User: The target is a DUF5615 domain-containing protein from Methylobacterium.

Target sequence: MKLVVDMNLSIAWIDALERRGFTAAHWSTIGPQDATDEAIMEWARANGAIVLTRDLDFGAALTRNALIAPSVIQLRCGRVELERHLALVTRVLSEHGGPLEIGAIITIEDERVRVRILDPNPIS

Starting nanobody, numbered sequentially along the chain: QLQLVESGGGLVQAGGSLRLSCTASGSTILMGWFRQGPGKEREFVAYIYVSDGITYYADSVKGRFTISRDNAKNTLYLQMNSLKSEDTAVYYCAAYPEGPETELVWGKGTRVTVSS

The two are predicted to dock like this:
Amino acid sequence: MKLVVDMNLSIAWIDALERRGFTAAHWSTIGPQDATDEAIMEWARANGAIVLTRDLDFGAALTRNALIAPSVIQLRCGRVELERHLALVTRVLSEHGGPLEIGAIITIEDERVRVRILDPNPIS
Amino acid sequence: QLQLVESGGGLVQAGGSLRLSCTASGSTILMGWFRQGPGKEREFVAYIYVSDGITYYADSVKGRFTISRDNAKNTLYLQMNSLKSEDTAVYYCAAYPEGPETELVWGKGTRVTVSS
Repeated sequence: MKLVVDMNLSIAWIDALERRGFTAAHWSTIGPQDATDEAIMEWARANGAIVLTRDLDFGAALTRNALIAPSVIQLRCGRVELERHLALVTRVLSEHGGPLEIGAIITIEDERVRVRILDPNPIS
Repeated sequence: QLQLVESGGGLVQAGGSLRLSCTASGSTILMGWFRQGPGKEREFVAYIYVSDGITYYADSVKGRFTISRDNAKNTLYLQMNSLKSEDTAVYYCAAYPEGPETELVWGKGTRVTVSS
């Protein structure tokens, strides 16, 4: 699995994820620091990467535009504690690989993991 | 609340076959199998999408295991062939209940022991 880590998470996440066997890049090494969420998502889609972020706007944009990629992991916490939240994220990557591979919005809140499996808009 | 009931675990010799079953109490989007070996973390085995039957397998089981589903019985199967000692684990059924936002639900597990 390949991840792109949003600007709202520290670059320390990259080494931490790589120690757990995941390929990851921080957005600051890819594009402009003031890039829009759409620009990050377009890059992630083109590169088959999962977006890791603290921002709910990524999931909302996917749903609003009926997009099925990229998959997004949204970490909702008041304060990021790297080892604790890394454990939650790596558990999500291992347990939810099926949905993440085809397109999903995963929201981690405290210890709950909510999943929205993305679908194309139906033609009624 | 969605409930999952596994069955079919047991003792089998290496090279043998076993079929696991999991019955769901309600509608699901995606069902699958995970396993936890002695002293190991729980790992993914296979998924099947209910609507179109698309399947995904862990590399370690590709070509040996087949996931399938009987929609009428709301029952998930895992056919395990060419079993190895490394396949010894508690096998868990897992499913995402139907809905726009869902959470993964786990069964209690069924034990598979592969002897030499």

Advisor: The structures here, and every verdict on whether a change helps, harms or maintains binding, are computed rather than measured.

User: What does E103R do to the starting nanobody?

Advisor: Predicted binding is sharply reduced. The binder's E103 forms a salt bridge with R112 and rests against R114, both on a target strand. With arginine there, no reliable pose emerges, plausibly because a positive charge now faces two others. The starting design remains the current lead.

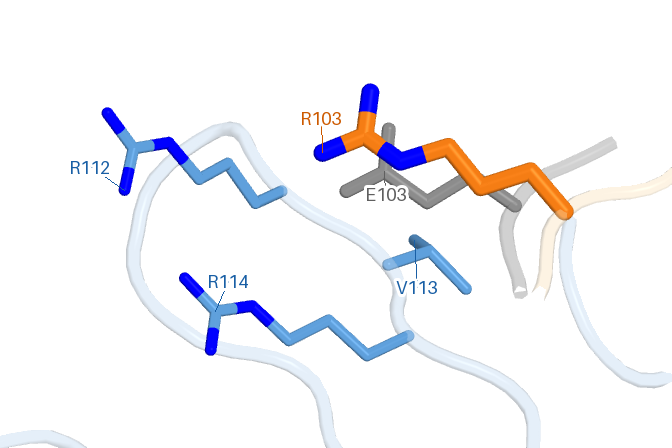
E103R near target R112, V113 and R114, with the old side chain in gray, the new one in orange and target residues in blue. In every panel, a dashed line is a polar contact in that particular model; the text goes by what most predictions agree on, which may be fewer bonds.

User: What about E101L+E103Y?

Advisor: This variant is far less likely to bind, by the model. Both binder glutamates lie against target R114, and E103 also pairs with target R112. The variant cannot be placed with confidence. Removing two negative charges beside these arginines is a likely cause, though this step cannot separate the substitutions.

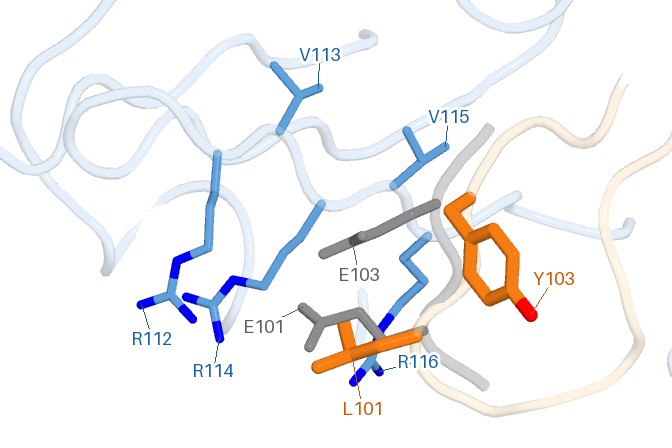
E101L+E103Y beside the target strand from R112 to R116.

User: How does Y96F+T102M fare?

Advisor: It is predicted to weaken binding greatly. Binder Y96 hydrogen-bonds to target H96 and touches target P99, V115 and I117, while binder T102 packs against V115 and pairs with it backbone to backbone. Phenylalanine lacks the hydroxyl, and methionine is longer than threonine and unbranched. Either could matter, but the variant's pose is too uncertain to tell.

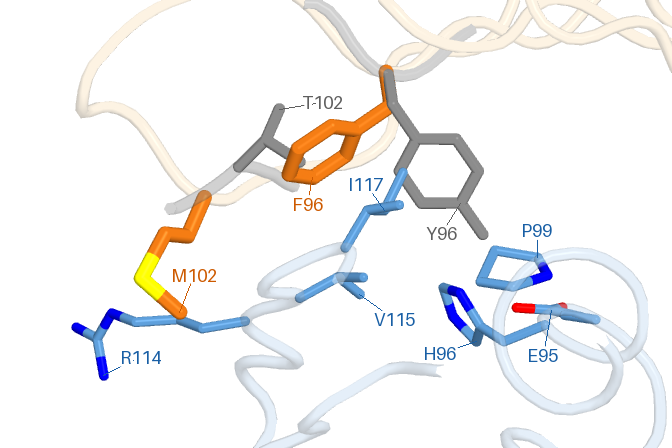
Y96F+T102M laid onto the earlier design's pose, with target H96, P99, V115 and I117.

User: And L30M?

Advisor: Predicted binding is improved. The binder's leucine touches target P99 and I117. Methionine keeps P99 and trades I117 for G98 and I102, so its longer, flexible side chain seems to fit the target helix better. The L30M variant becomes the current lead.

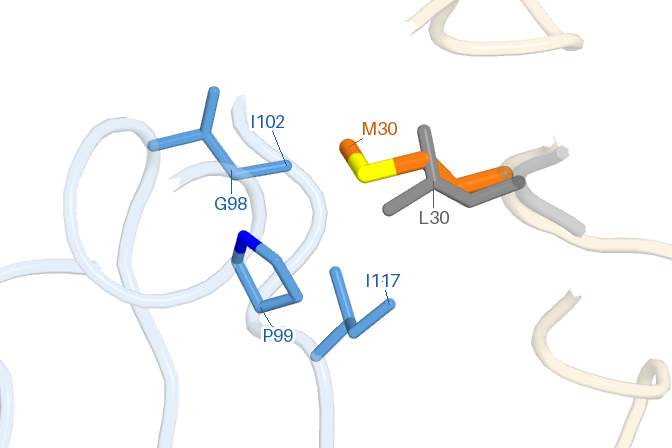
L30M among target G98, P99, I102 and I117.

User: What happens when Y47L+P100I is added?

Advisor: Predicted binding is reduced, so neither substitution is kept. Binder Y47 hydrogen-bonds to the backbone of target E95 and lies against G98 and P99, whereas leucine retains only G98. Binder P100 just grazes target V115 and R116, while isoleucine settles against R116. Elsewhere, binder S51 gains a hydrogen bond to target N121, but binder M30 and Y56 lose touch with target G98 and E101, respectively. The looser fit along the helix may outweigh the gains.

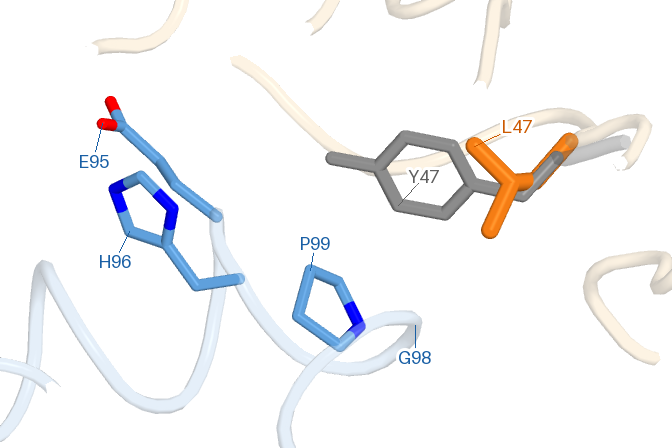
Y47L with target E95, H96, G98 and P99.

User: And Y47L by itself?

Advisor: The model makes it much less likely to bind than the current lead, and finds no dependable pose. Leucine can supply neither tyrosine's hydrogen bond nor its broad ring against the target helix. The milder loss in the previous step suggests that P100I partly compensates there.

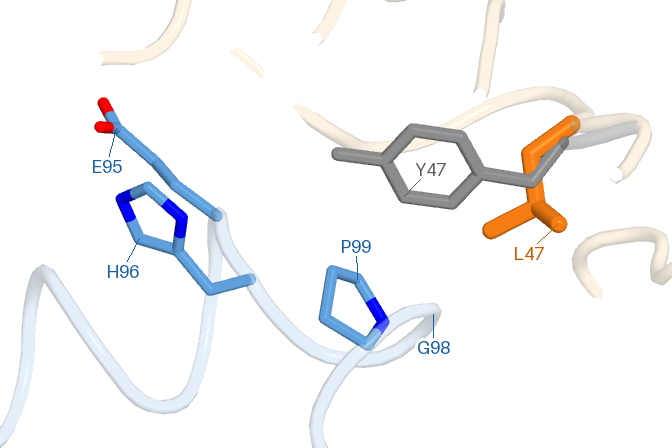
Y47L overlaid on the earlier design's pose, beside target E95, H96, G98 and P99.

User: What comes of M30L+Y49F?

Advisor: Predicted binding falls steeply. In the current lead, binder Y49 touches target I102 and P120 and hydrogen-bonds to D119; phenylalanine keeps only I102. Leucine at binder position 30 returns to target P99 and I117, giving up G98 and I102. That reversal undoes an earlier gain, so the loss cannot be assigned to Y49F alone.

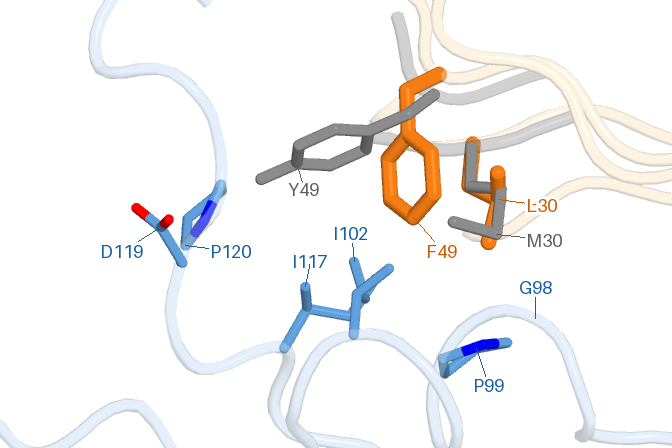
M30L+Y49F with target G98, P99, I102, I117, D119 and P120.

User: How about P100D+T102E?

Advisor: The pair is predicted to weaken binding severely. Binder P100 sits at the fringe of target V115 and R116, and binder T102 lies directly against V115. Acidic residues might seem suited to an arginine-rich strand, yet no trustworthy pose results. A charge may be unwelcome beside valine, or losing proline may loosen the binder loop.

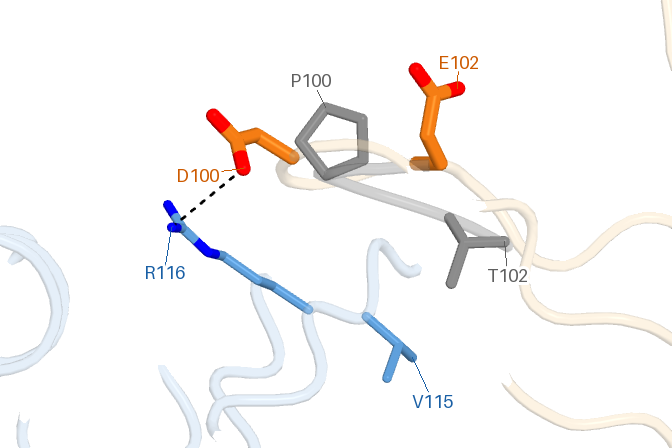
P100D+T102E next to target V115 and R116.

User: What does Y49M+T102H do?

Advisor: Predicted binding is greatly reduced. Binder M49 touches target I102, I117 and D119, without tyrosine's hydrogen bond or its contact with P120. Binder H102 keeps the backbone bond to target V115, but its packing moves to R116 and I117, and it hydrogen-bonds to the I117 backbone.

Binder M30, S51 and L104 also gain contacts with target I117, D119 and E95, respectively. However, binder E103 loses both its salt bridge to target R112 and its contact with R114. The additions apparently cannot replace the original fit along the strand.

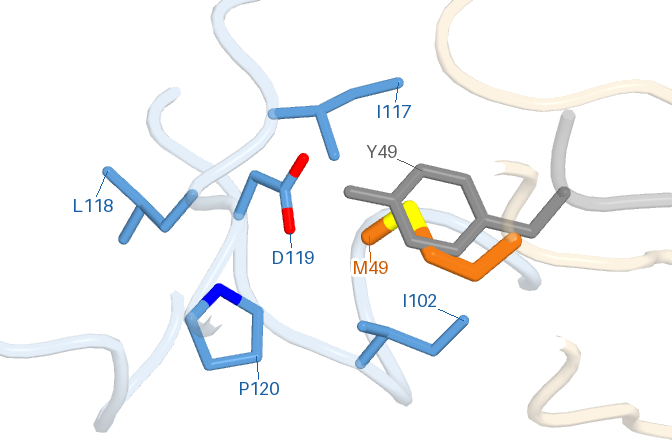
Y49M with target I102 and I117 through P120.

User: And Y56H+L104Y?

Advisor: By the model, binding becomes far less likely. Binder Y56 leans on the target's E101 and I102, and binder L104 on target H96. One substitution shrinks a ring and the other adds bulk, but with no credible pose, the contacts cannot show which is responsible.

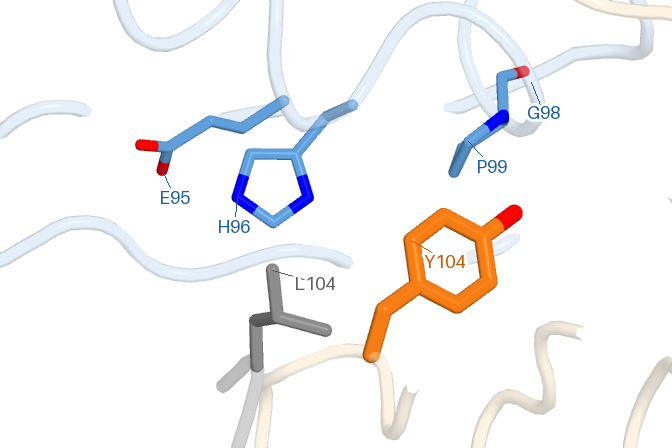
L104Y near target E95, H96, G98 and P99.

User: What about E103Y alone?

Advisor: It brings a large drop in predicted binding. The binder's glutamate engages target R112 and R114, whereas tyrosine makes no lasting contact with the target. Together with E103R, this suggests that the position needs its negative charge.

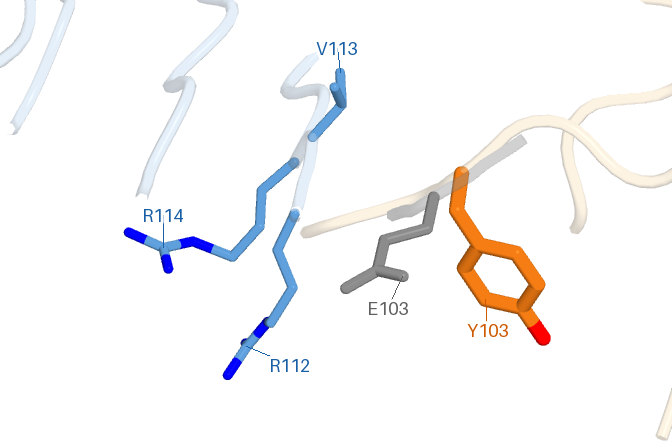
E103Y beside target R112, V113 and R114.

User: How does M30L+Y96L compare with the current lead?

Advisor: It is predicted to weaken binding. Binder L30 holds only target P99, losing G98 and I102. Binder L96 touches target V115 and I117 but lacks tyrosine's hydrogen bond to H96 and its packing against H96 and P99. Binder T102 also stops packing against target V115. The two leucines appear to cover the helix less well.

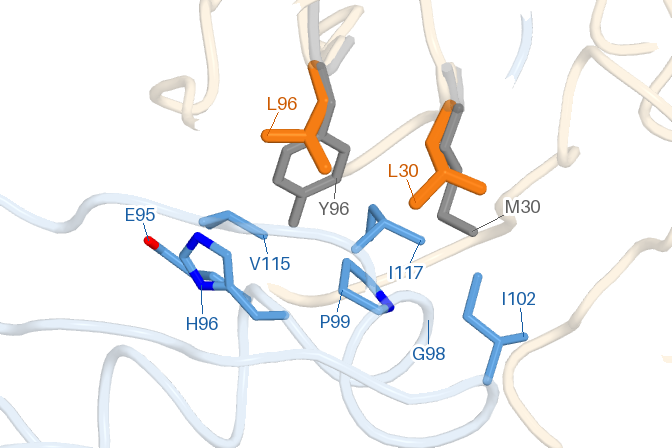
M30L+Y96L with target H96, G98, P99, I102, V115 and I117.

User: What is the result for I29L+L104N?

Advisor: Predicted binding is much reduced, and the current lead still carries only L30M. Binder I29 rests on target I117, and binder L104 on target H96. The variant has no well-defined pose. Altered branching at 29 or a polar group at 104 could each disturb that packing.

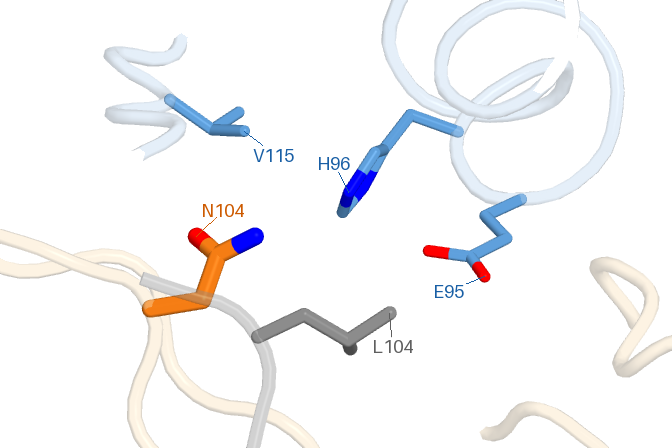
L104N near target E95, H96 and V115.

User: And Y49A+Y56R?

Advisor: This pair is predicted to strengthen binding, and it joins L30M in the current lead. Alanine gives up binder Y49's contacts with target I102, D119 and P120, so these are evidently dispensable here. Where binder Y56 lay against target E101 and I102, arginine forms a salt bridge with that glutamate. Binder Y47 also shifts its hydrogen bond from the target's E95 backbone to the target's E101.

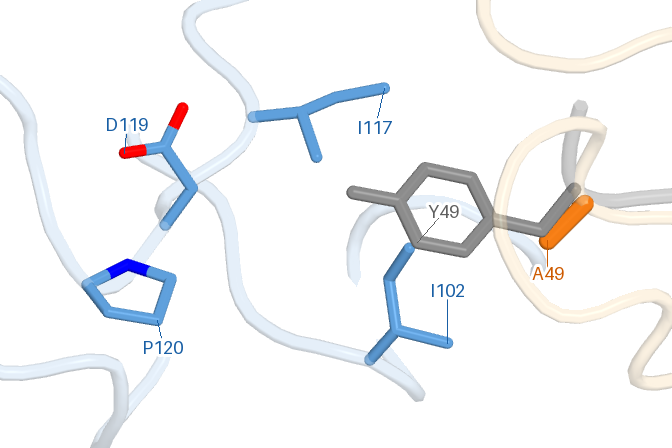
Y49A with target I102, I117, D119 and P120.

User: What if R56Y restores the tyrosine while A49 stays?

Advisor: The variant is less likely to bind, by the model, so R56 is retained. Tyrosine again touches target E101 and I102, but the salt bridge disappears, as does binder Y47's hydrogen bond to target E101. This step isolates position 56 and supports charge pairing as the reason arginine helps.

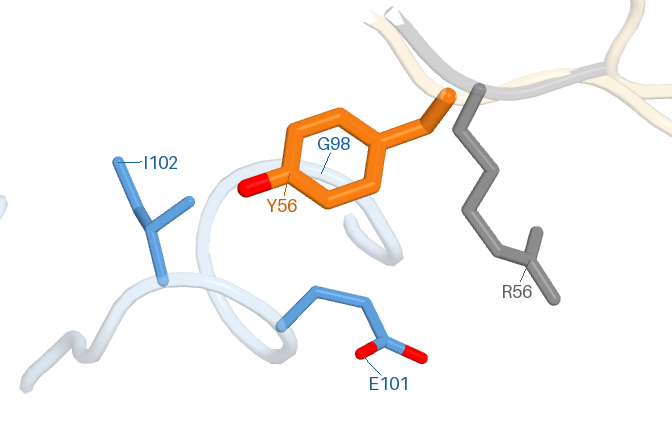
R56Y beside target G98, E101 and I102.

User: What does T102S do?

Advisor: It cuts predicted binding sharply. Serine preserves the backbone hydrogen bond with target V115 but no longer packs against that residue. Binder W106 also loses target E95, although binder Y96 gains target I117. Threonine has just one more methyl group than serine, and that branch probably both fills space beside the valine and favors an extended backbone.

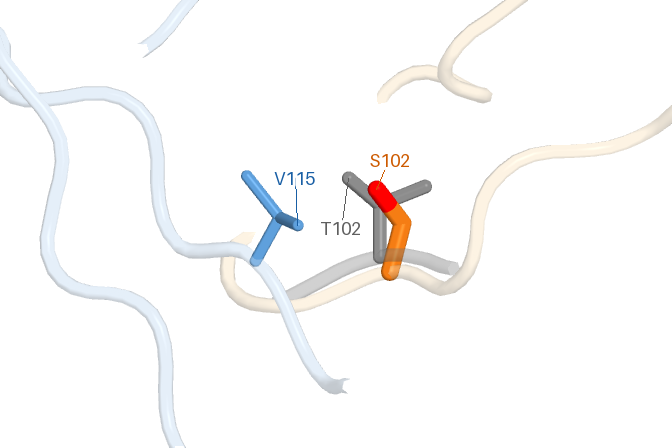
T102S next to target V115.

User: And R56Y+T102S together?

Advisor: Predicted binding is far below that of the current lead, and no convincing pose is found. The substitutions remove the binder side chains that pair with target E101 and pack against target V115. Each is unfavorable alone, and neither appears to rescue the other.

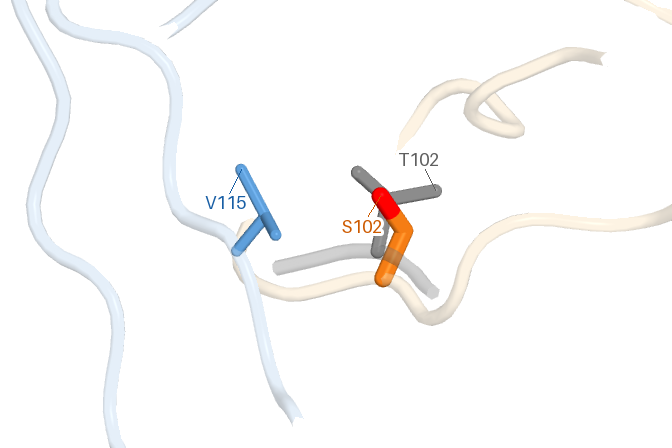
T102S shown with target V115.

User: Which design ranks highest overall?

Advisor: It is L30M+Y49A+Y56R, with a confidently modelled interface and predicted binding much improved over the start.

Its sequence is: QLQLVESGGGLVQAGGSLRLSCTASGSTIMMGWFRQGPGKEREFVAYIAVSDGITRYADSVKGRFTISRDNAKNTLYLQMNSLKSEDTAVYYCAAYPEGPETELVWGKGTRVTVSS

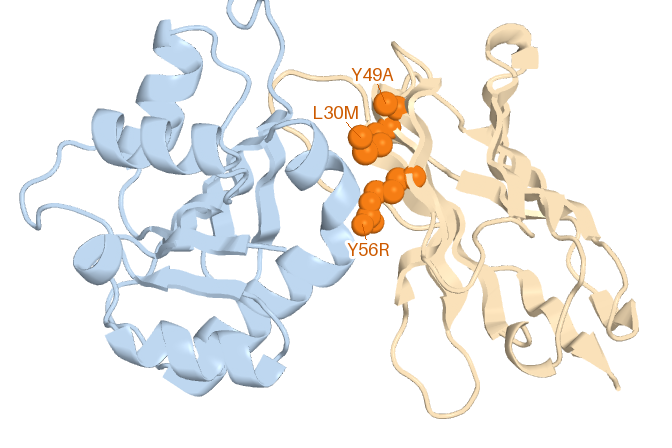
The whole final complex, with the target in pale blue, the binder in pale orange and the side chains that differ from the start as orange spheres.

User: What does this target want from a binder?

Advisor: The predictions favor a binder that engages both the target's R112–I117 strand and its helical stretch from E95 to I102. Along the strand, they favor glutamate at binder position 103 to pair with target R112, and threonine at 102 for both backbone bonding and packing with target V115. Binder I29 and E101 add contacts with target I117 and R114, though neither is varied alone.

On the helical side, they favor flexible methionine at binder position 30 against target G98, P99 and I102, and arginine at 56 with tyrosine at 47 to engage target E101. Binder Y96 spans both regions and hydrogen-bonds to target H96, while binder F34, L104 and W106 supply hydrophobic bulk around target E95 and H96. Binder position 49 can be small, at least alongside R56.

The predictions argue against removing the negative charge at binder position 103, replacing threonine at 102, or putting leucine at 47. They also disfavor gaining new contacts at the expense of the salt bridges and close packing already in place.